# Design review: a two-helix minibinder against the chaperone modulator CbpM

The target was CbpM, a chaperone modulator from Acinetobacter; the sequence used may be a single domain of it. The binder was a 90-residue minibinder. Structures and outcomes alike were computed, not measured: each binding change reflects how favorably a structure prediction model judged that variant's interface.

Target sequence: MKSRIRYYEVTSHTHHDVEVLHHEFSLERFAEICGHQPDWIIQLIEYDILPERAKKHASPTFLQEDIQRARKAYRLQRDFEASLPAVSVMLDLIDEVNILRQKTKHV

Starting design: MSKKKRRRRRELKEEMEDIHALFQRAQSKLIEFLRAFQEMKKKNKESGESSEEEEELEEEFIAILQEFLKFFKKLRKKWDKLEEELKELN

Folding the sequences together gives this model.
């Protein structure tokens, strides 16, 4: 059992596309995980809520960290009945407030 | 530490405390603004406001959020400069 797990770990480390922190999701899979339509996820890219990670000639891909940002965007849209342009600004604002909160803790 | 360095360090920390107070006050105002906007959206939903009035409300909302964002970015820039100067005193 243990040696079989180590074998898979070694094999994974020889594949540069497979690291512990690099789970890439397709649009369809990411939308399923978030519980939203693919078209809505595409809009998050259009309004700079999620980064565009598409490589040349490829469909967009998503990371684990994008799940929380998409969920925050939905909650803001729901709670404020705000457009996605407004949600984009709200998310930037929340990011800035969090940075300042962390920086001012040390004074 | 020299007398000059001690005085300057105290001055920098006082400015940083002022920025922190401004941040806290602006954060409170932002929370109050967001709460007021939610209440306004509830009233518009109940009254059946026109699409033109909803778009105008949305544009004003975005504009005010951008003013807050600009203000917080200014505070962060000033904080970073003070923090760097404080590091140089060591």
């Amino acid at each position: 059992m243990k040696s079989r797990i180590r074998y898979y770990e070694v094999t994974s480390h020889t594949h540069h596309d497979v690291e512990v922190l690099h789970h890439e999701f397709s649009l369809e899979r990411f939308a399923e995980i978030c519980g939203h339509q693919p078209d809505w996820i595409i809009q998050l890219i259009e309004y700079d809520i999620l980064p565009e990670r598409a490589k040349k000639h490829a469909s967009p891909t998503f990371l684990q960290e994008d799940i929380q940002r998409a969920r925050k965007a939905y909650r803001l849209q729901r709670d404020f009945e705000a457009s996605l342009p407004a949600v984009s600004v709200m998310l930037d604002l929340i990011d800035e407030v969090n940075i300042l909160r962390q920086k001012t803790k040390h004074v | 530490m020299s007398k000059k360095k001690r005085r300057r360090r105290r001055e920098l920390k006082e400015e940083m405390e002022d920025i922190h107070a401004l941040f806290q006050r602006a954060q409170s105002k932002l929370i109050e603004f967001l709460r007021a906007f939610q209440e306004m959206k509830k009233k518009n939903k109940e009254s059946g406001e026109s699409s033109e009035e909803e778009e105008e409300l949305e544009e004003e909302f975005i504009a005010i959020l951008q003013e807050f964002l600009k203000f917080f970015k200014k505070l962060r820039k000033k904080w970073d400069k003070l923090e760097e100067e404080l590091k140089e005193l060591n």

The site ran from target residue D79 to V107, mostly along one helix. Its middle was greasy, with V89, M90, L93, V97 and L100 in a row. Charged residues flanked that strip, including D92, E96, R101 and K103. At one end, F80 sat beside a loop of E81, A82 and S83, which offered polar groups and exposed backbone. The starting design laid two helices against this surface, helix 1 and helix 2.

## 1. E58R

The first variant carried one substitution, E58R, on binder helix 2. It is predicted to be harmful, so the starting design stayed the running best. E58 had hydrogen-bonded to target S83, through both its backbone and its side chain. R58 still touched S83 but made neither bond. The likely cost was that lost polar pairing, which the longer, positively charged side chain did not replace.

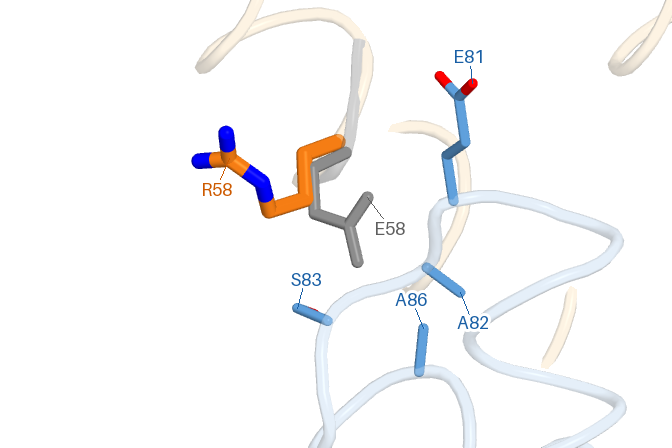
In this close-up of E58R, the old side chain is gray, the new one orange, and target residues E81, A82, S83 and A86 are blue. The close-ups each come from a single predicted structure, whose polar contacts are dashed; the text goes by what most predictions agree on, which may be fewer bonds.

## 2. L34Y, Q38I, Q66I

This variant combined L34Y and Q38I on helix 1 with Q66I on helix 2. The modelled interface deteriorated, and the starting design was kept. Y34 held F80 of the target and added M90, while I66 kept its contact with V89. I38 still touched F80 but lost the hydrogen bond Q38 had made to the backbone of D79. A greasy side chain cannot make that bond, which may have contributed, though the three substitutions were not separated.

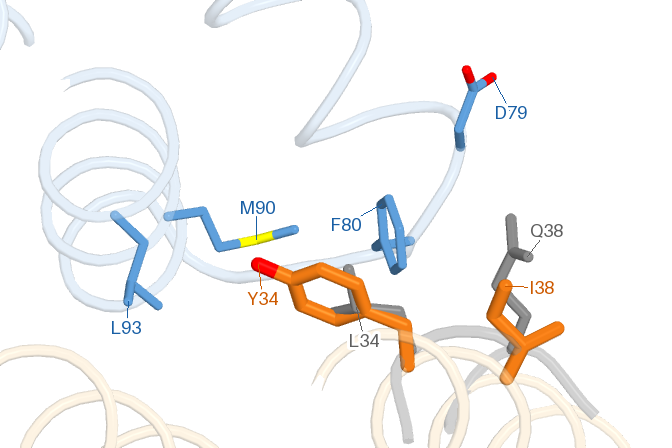
L34Y and Q38I are shown near target residues D79, F80, M90 and L93.

## 3. L69S

Here a single substitution, L69S, fell in the middle of helix 2. Predicted affinity was far lower, and the running best did not change. L69 had been packed against target residues D92, L93 and E96; S69 kept only a marginal contact with L93. The probable reason is size and polarity: serine is too small and too polar to fill a greasy spot made for leucine.

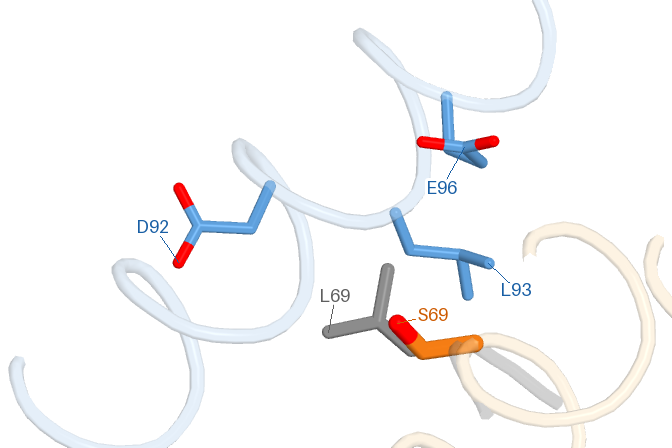
L69S is shown against target residues D92, L93 and E96.

## 4. W79N

W79N changed a residue near the end of helix 2. It is predicted to be harmful, and the starting design carried on. W79 had covered target residues K103, T104 and V107, whereas N79 only grazed K103. A new salt bridge from binder E83 to K103 did not make up the difference. The loss of a broad aromatic surface is the likeliest explanation.

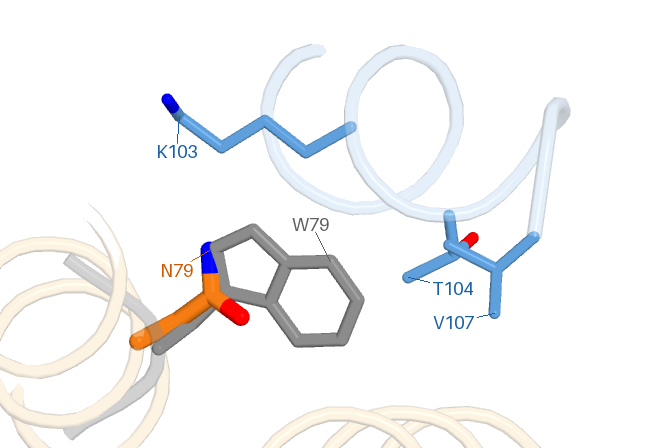
W79N is shown beside target residues K103, T104 and V107.

## 5. K41Y

K41Y replaced a lysine on helix 1 that faced the target's loop. Predicted affinity was lower, and the variant was set aside. K41 had packed against E81 and hydrogen-bonded to its backbone; Y41 made only slight contact there. Tyrosine also lacks the positive charge that suits an acidic neighbor, which may be part of the cost.

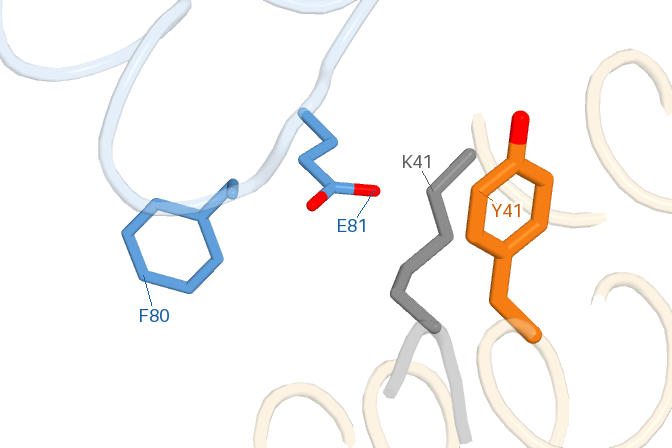
K41Y is shown near target residues F80 and E81.

## 6. I62Q

I62Q put a polar side chain on helix 2, where the isoleucine had rested on target residues P85 and A86. It is predicted to be harmless, with no real change either way, so the starting design remained the running best. Q62 kept both contacts and added a hydrogen bond to S83. The new bond may have offset the loss of greasy surface.

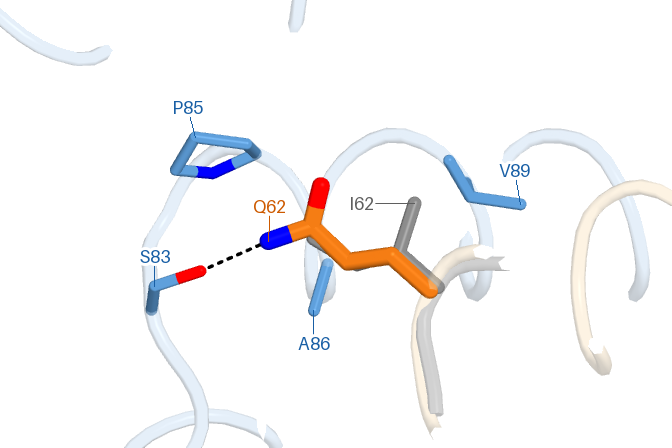
I62Q is shown with target residues S83, P85, A86 and V89.

## 7. Q27A, L34Y, K41E

Three helix 1 substitutions came together: Q27A, L34Y and K41E. Predicted affinity was far lower, and the starting design was retained. The model no longer placed this binder on the target with any confidence, so its contacts cannot be read or compared. K41E did put a negative charge where lysine had faced target E81, and repulsion is a plausible contributor, but the blame cannot be divided.

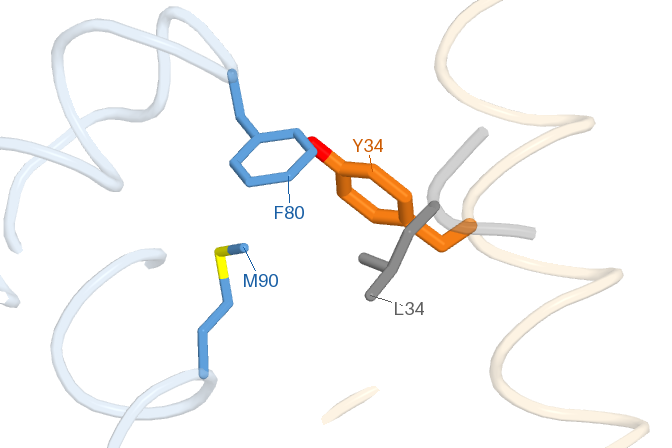
L34Y is shown near target residues F80 and M90.

## 8. E58Q

E58Q returned to position 58 on helix 2, this time with a neutral side chain of nearly the same size. It is predicted to be helpful, and it became the new running best. Q58 kept the hydrogen bonds to the side chain and backbone of target S83, added one to the backbone of E81, and packed against A82. Removing a negative charge close to E81 probably helped as well. K41 lost its backbone bond to E81 in the process.

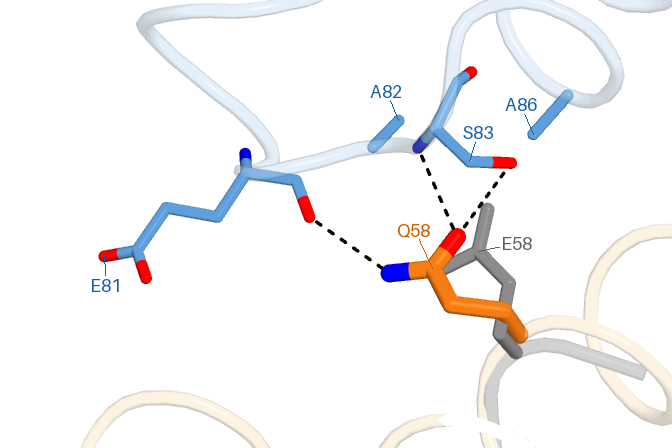
E58Q is shown with target residues E81, A82, S83 and A86.

## 9. K41R, L65V, F72W

Built on the Q58 design, this variant joined K41R on helix 1 to L65V and F72W on helix 2. The modelled interface deteriorated badly, and the Q58 design stayed in place. The contacts do not explain it: R41 gained a salt bridge and a backbone hydrogen bond with target E81, while V65 and W72 touched the same residues as before. Altered bulk in the greasy center is a possible cause, but not an isolated one.

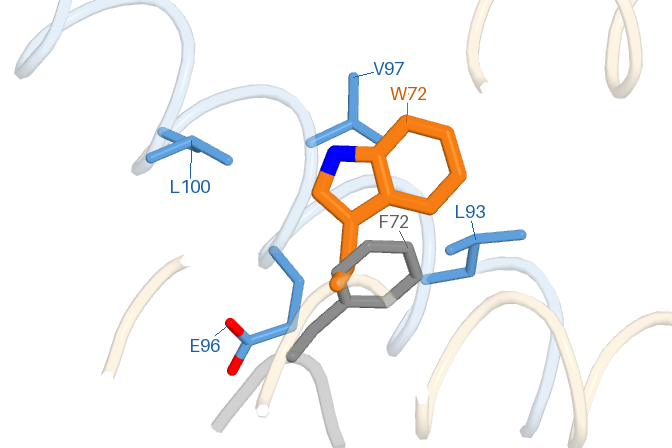
F72W is shown among target residues L93, E96, V97 and L100.

## 10. E17K, Q38E, K45Y

All three substitutions, E17K, Q38E and K45Y, were on helix 1. Together they are predicted to be strongly harmful, and the running best was unchanged. K17 still reached V107 of the target. E38 lost the hydrogen bond to the backbone of D79 and nearly all contact with F80, and Y45 lost the salt bridge with E81. Less favorable charge beside an acidic patch is the likely theme, with the shares unknown.

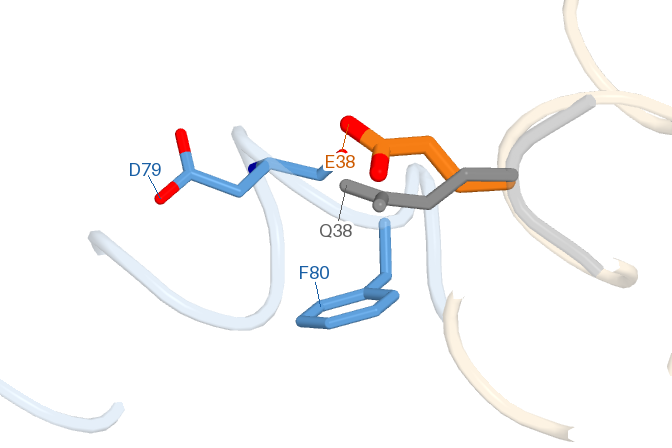
Q38E is shown near target residues D79 and F80.

## 11. Q66K, F68H, K73R

This variant made three substitutions on helix 2: Q66K, F68H and K73R. The modelled interface improved, and all three were carried forward in a new running best. Each new side chain touched the same target residue as its predecessor: K66 on V89, H68 on L93 and R73 on E96. L65 also gained contact with A86. The contacts barely account for the gain, and no single substitution can be credited.

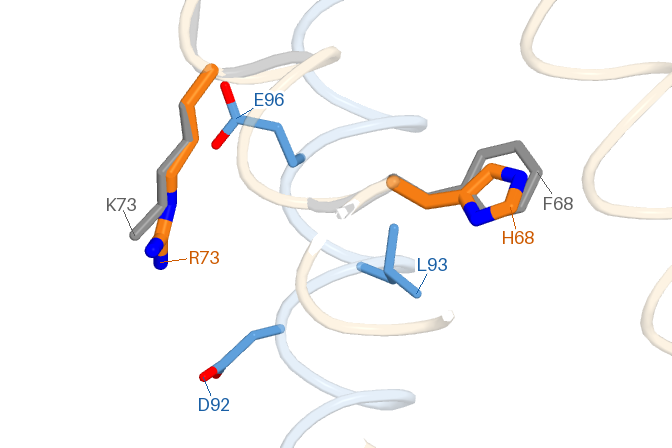
K73R and F68H are shown with target residues D92, L93 and E96.

## 12. H20I, F37V, R76Y

H20I and F37V on helix 1 were paired with R76Y on helix 2. Predicted affinity was far lower, and the running best held. I20 kept T104 and V107 of the target, and V37 stayed as marginal against F80 as F37 had been. Y76 still packed on I99, L100 and K103 but lost E96, including its salt bridge. An uncharged ring cannot replace that charge pairing, a likely part of the drop.

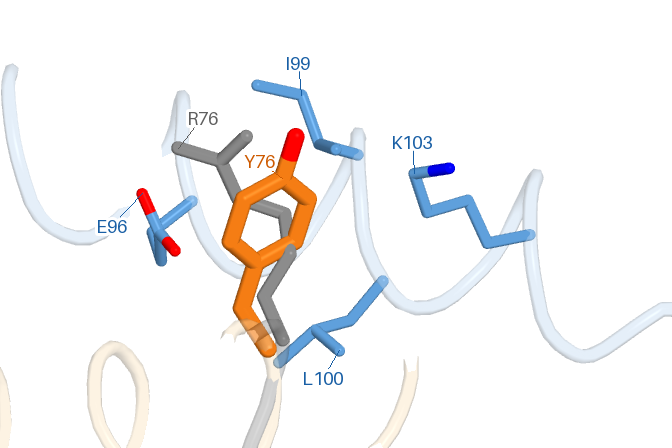
R76Y is shown beside target residues E96, I99, L100 and K103.

## 13. Q58N, K66E, R76K

Q58N, K66E and R76K all fell on helix 2. The combination is predicted to be strongly harmful and was not kept. N58 lost every contact Q58 had made with target residues E81, A82 and S83, probably because its side chain is shorter. E66 kept V89. K76 kept the salt bridge with E96 but no longer touched I99. The loss at 58 stands out, though it was not tested alone.

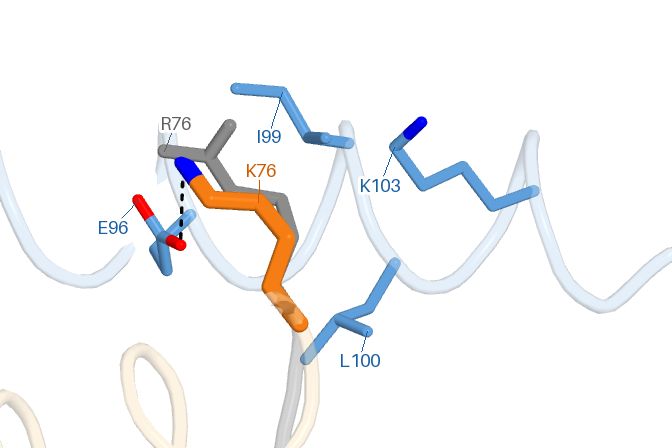
R76K is shown beside target residues E96, I99, L100 and K103.

## 14. Q38R

Q38R was tried alone on helix 1. Predicted affinity was essentially unchanged, and the running best stayed as it was. R38 kept both the hydrogen bond to the backbone of target D79 and the packing on F80. That retained bond probably explains why the substitution was tolerated.

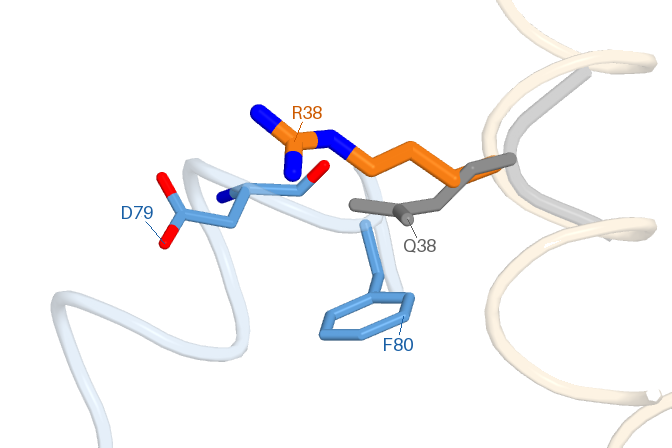
Q38R is shown near target residues D79 and F80.

## 15. E17I, F37A, L69W

E17I and F37A on helix 1 came with L69W on helix 2. The modelled interface deteriorated, and the variant was dropped. I17 and A37 lost most of their already modest contacts with target residues V107 and F80. W69 kept D92 and L93 but lost E96, and neighboring L65 lost A86 and L93. Tryptophan may be too bulky here, but the three effects were not separated.

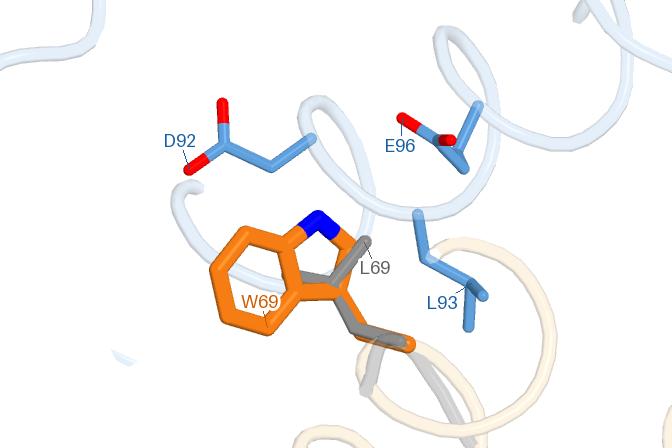
L69W is shown with target residues D92, L93 and E96, the old binder laid onto the new pose.

## 16. W79F

W79F exchanged one aromatic side chain for a smaller one near the end of helix 2. It is predicted to be harmless, and the running best was left alone. F79 still packed on K103, T104 and V107 of the target, which suggests that a greasy aromatic ring was enough here.

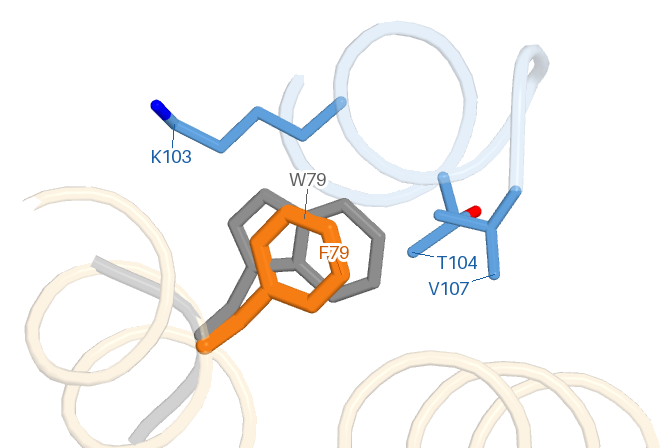
W79F is shown with target residues K103, T104 and V107, the old binder laid onto the new pose.

## 17. I62T

I62T trimmed and polarized the helix 2 residue beside target P85 and A86. Predicted affinity held level, and the running best stood. T62 kept both contacts. Elsewhere H68 lost L93 and F72 lost E96, with no visible penalty. This edge seemingly did not demand a large greasy side chain.

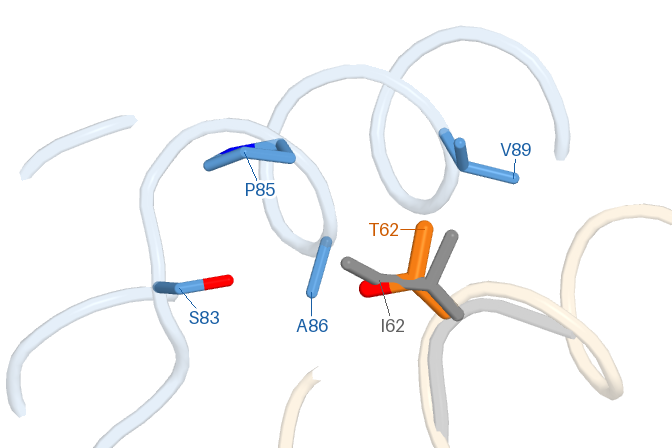
I62T is shown with target residues S83, P85, A86 and V89.

## 18. K66L

K66L replaced a charged side chain on helix 2 with a greasy one. It is predicted to be neutral, so K66 was kept. L66 packed on target V89 just as K66 had, which suggests that the lysine's charge mattered little.

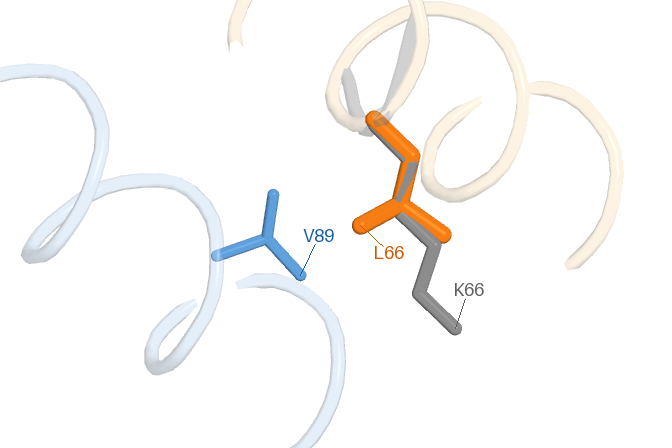
K66L is shown against target residue V89.

## 19. E17Q, F23Y, L65V

E17Q and F23Y on helix 1 were joined by L65V on helix 2. Predicted affinity was far lower, and the running best was kept. Q17 held V107 of the target, and Y23 held V97, L100 and R101. V65 lost only A86, while K41 gained a salt bridge with E81. Such small changes do not explain so large a drop.

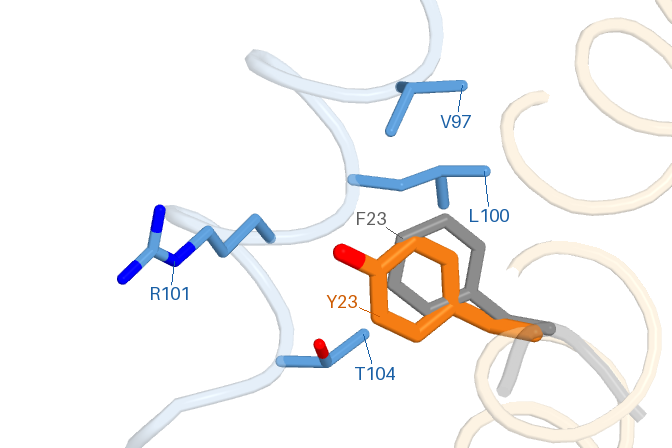
F23Y is shown with target residues V97, L100, R101 and T104.

## The design that came through

The overall best was the variant carrying E58Q, Q66K, F68H and K73R. Its predicted affinity was far higher than the starting design's, and its interface was modelled with confidence.

Final design: MSKKKRRRRRELKEEMEDIHALFQRAQSKLIEFLRAFQEMKKKNKESGESSEEEEELQEEFIAILKEHLKFFRKLRKKWDKLEEELKELN

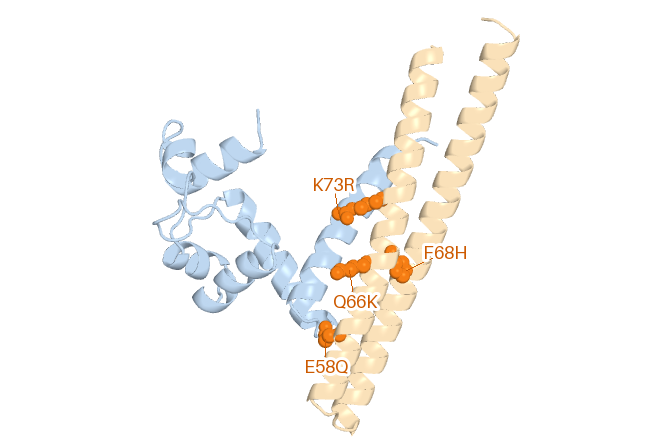
The whole final complex shows the target in pale blue and the binder in pale orange, with side chains that differ from the start as orange spheres.

## What this target wants from a binder

The predictions favored a greasy core on helix 2, set against target residues L93, V97 and L100. Leucine at 69 was the clearest case: serine alone was very costly, and tryptophan appeared in a losing combination. L65V featured in two heavily penalized combinations, so leucine is the safer choice at 65, though valine was never tested alone. Position 79 wanted an aromatic side chain over K103, T104 and V107; phenylalanine served as well as tryptophan, and asparagine did not.

The loop around E81 and S83 favored a neutral side chain that could hydrogen-bond and was long enough to reach. At 58, glutamine beat glutamate, arginine was worse than glutamate, and asparagine lost its contacts within a failed combination. Lysine was better than tyrosine at 41. Glutamine or arginine at 38 held the backbone of D79, while isoleucine and glutamate lost that bond in variants that fared worse. At 76, arginine's mix of packing and charge pairing with E96 looked worth keeping, though its replacements were only tested in company.

Positions 62 and 66 were more forgiving: glutamine or threonine matched isoleucine at 62, and leucine matched lysine at 66. The predictions advise against small polar residues in the greasy core, added negative charge near D79 and E81, and several simultaneous changes to side chains that already fit. Contacts alone were an imperfect guide, since some variants kept nearly all of them and still fell far behind.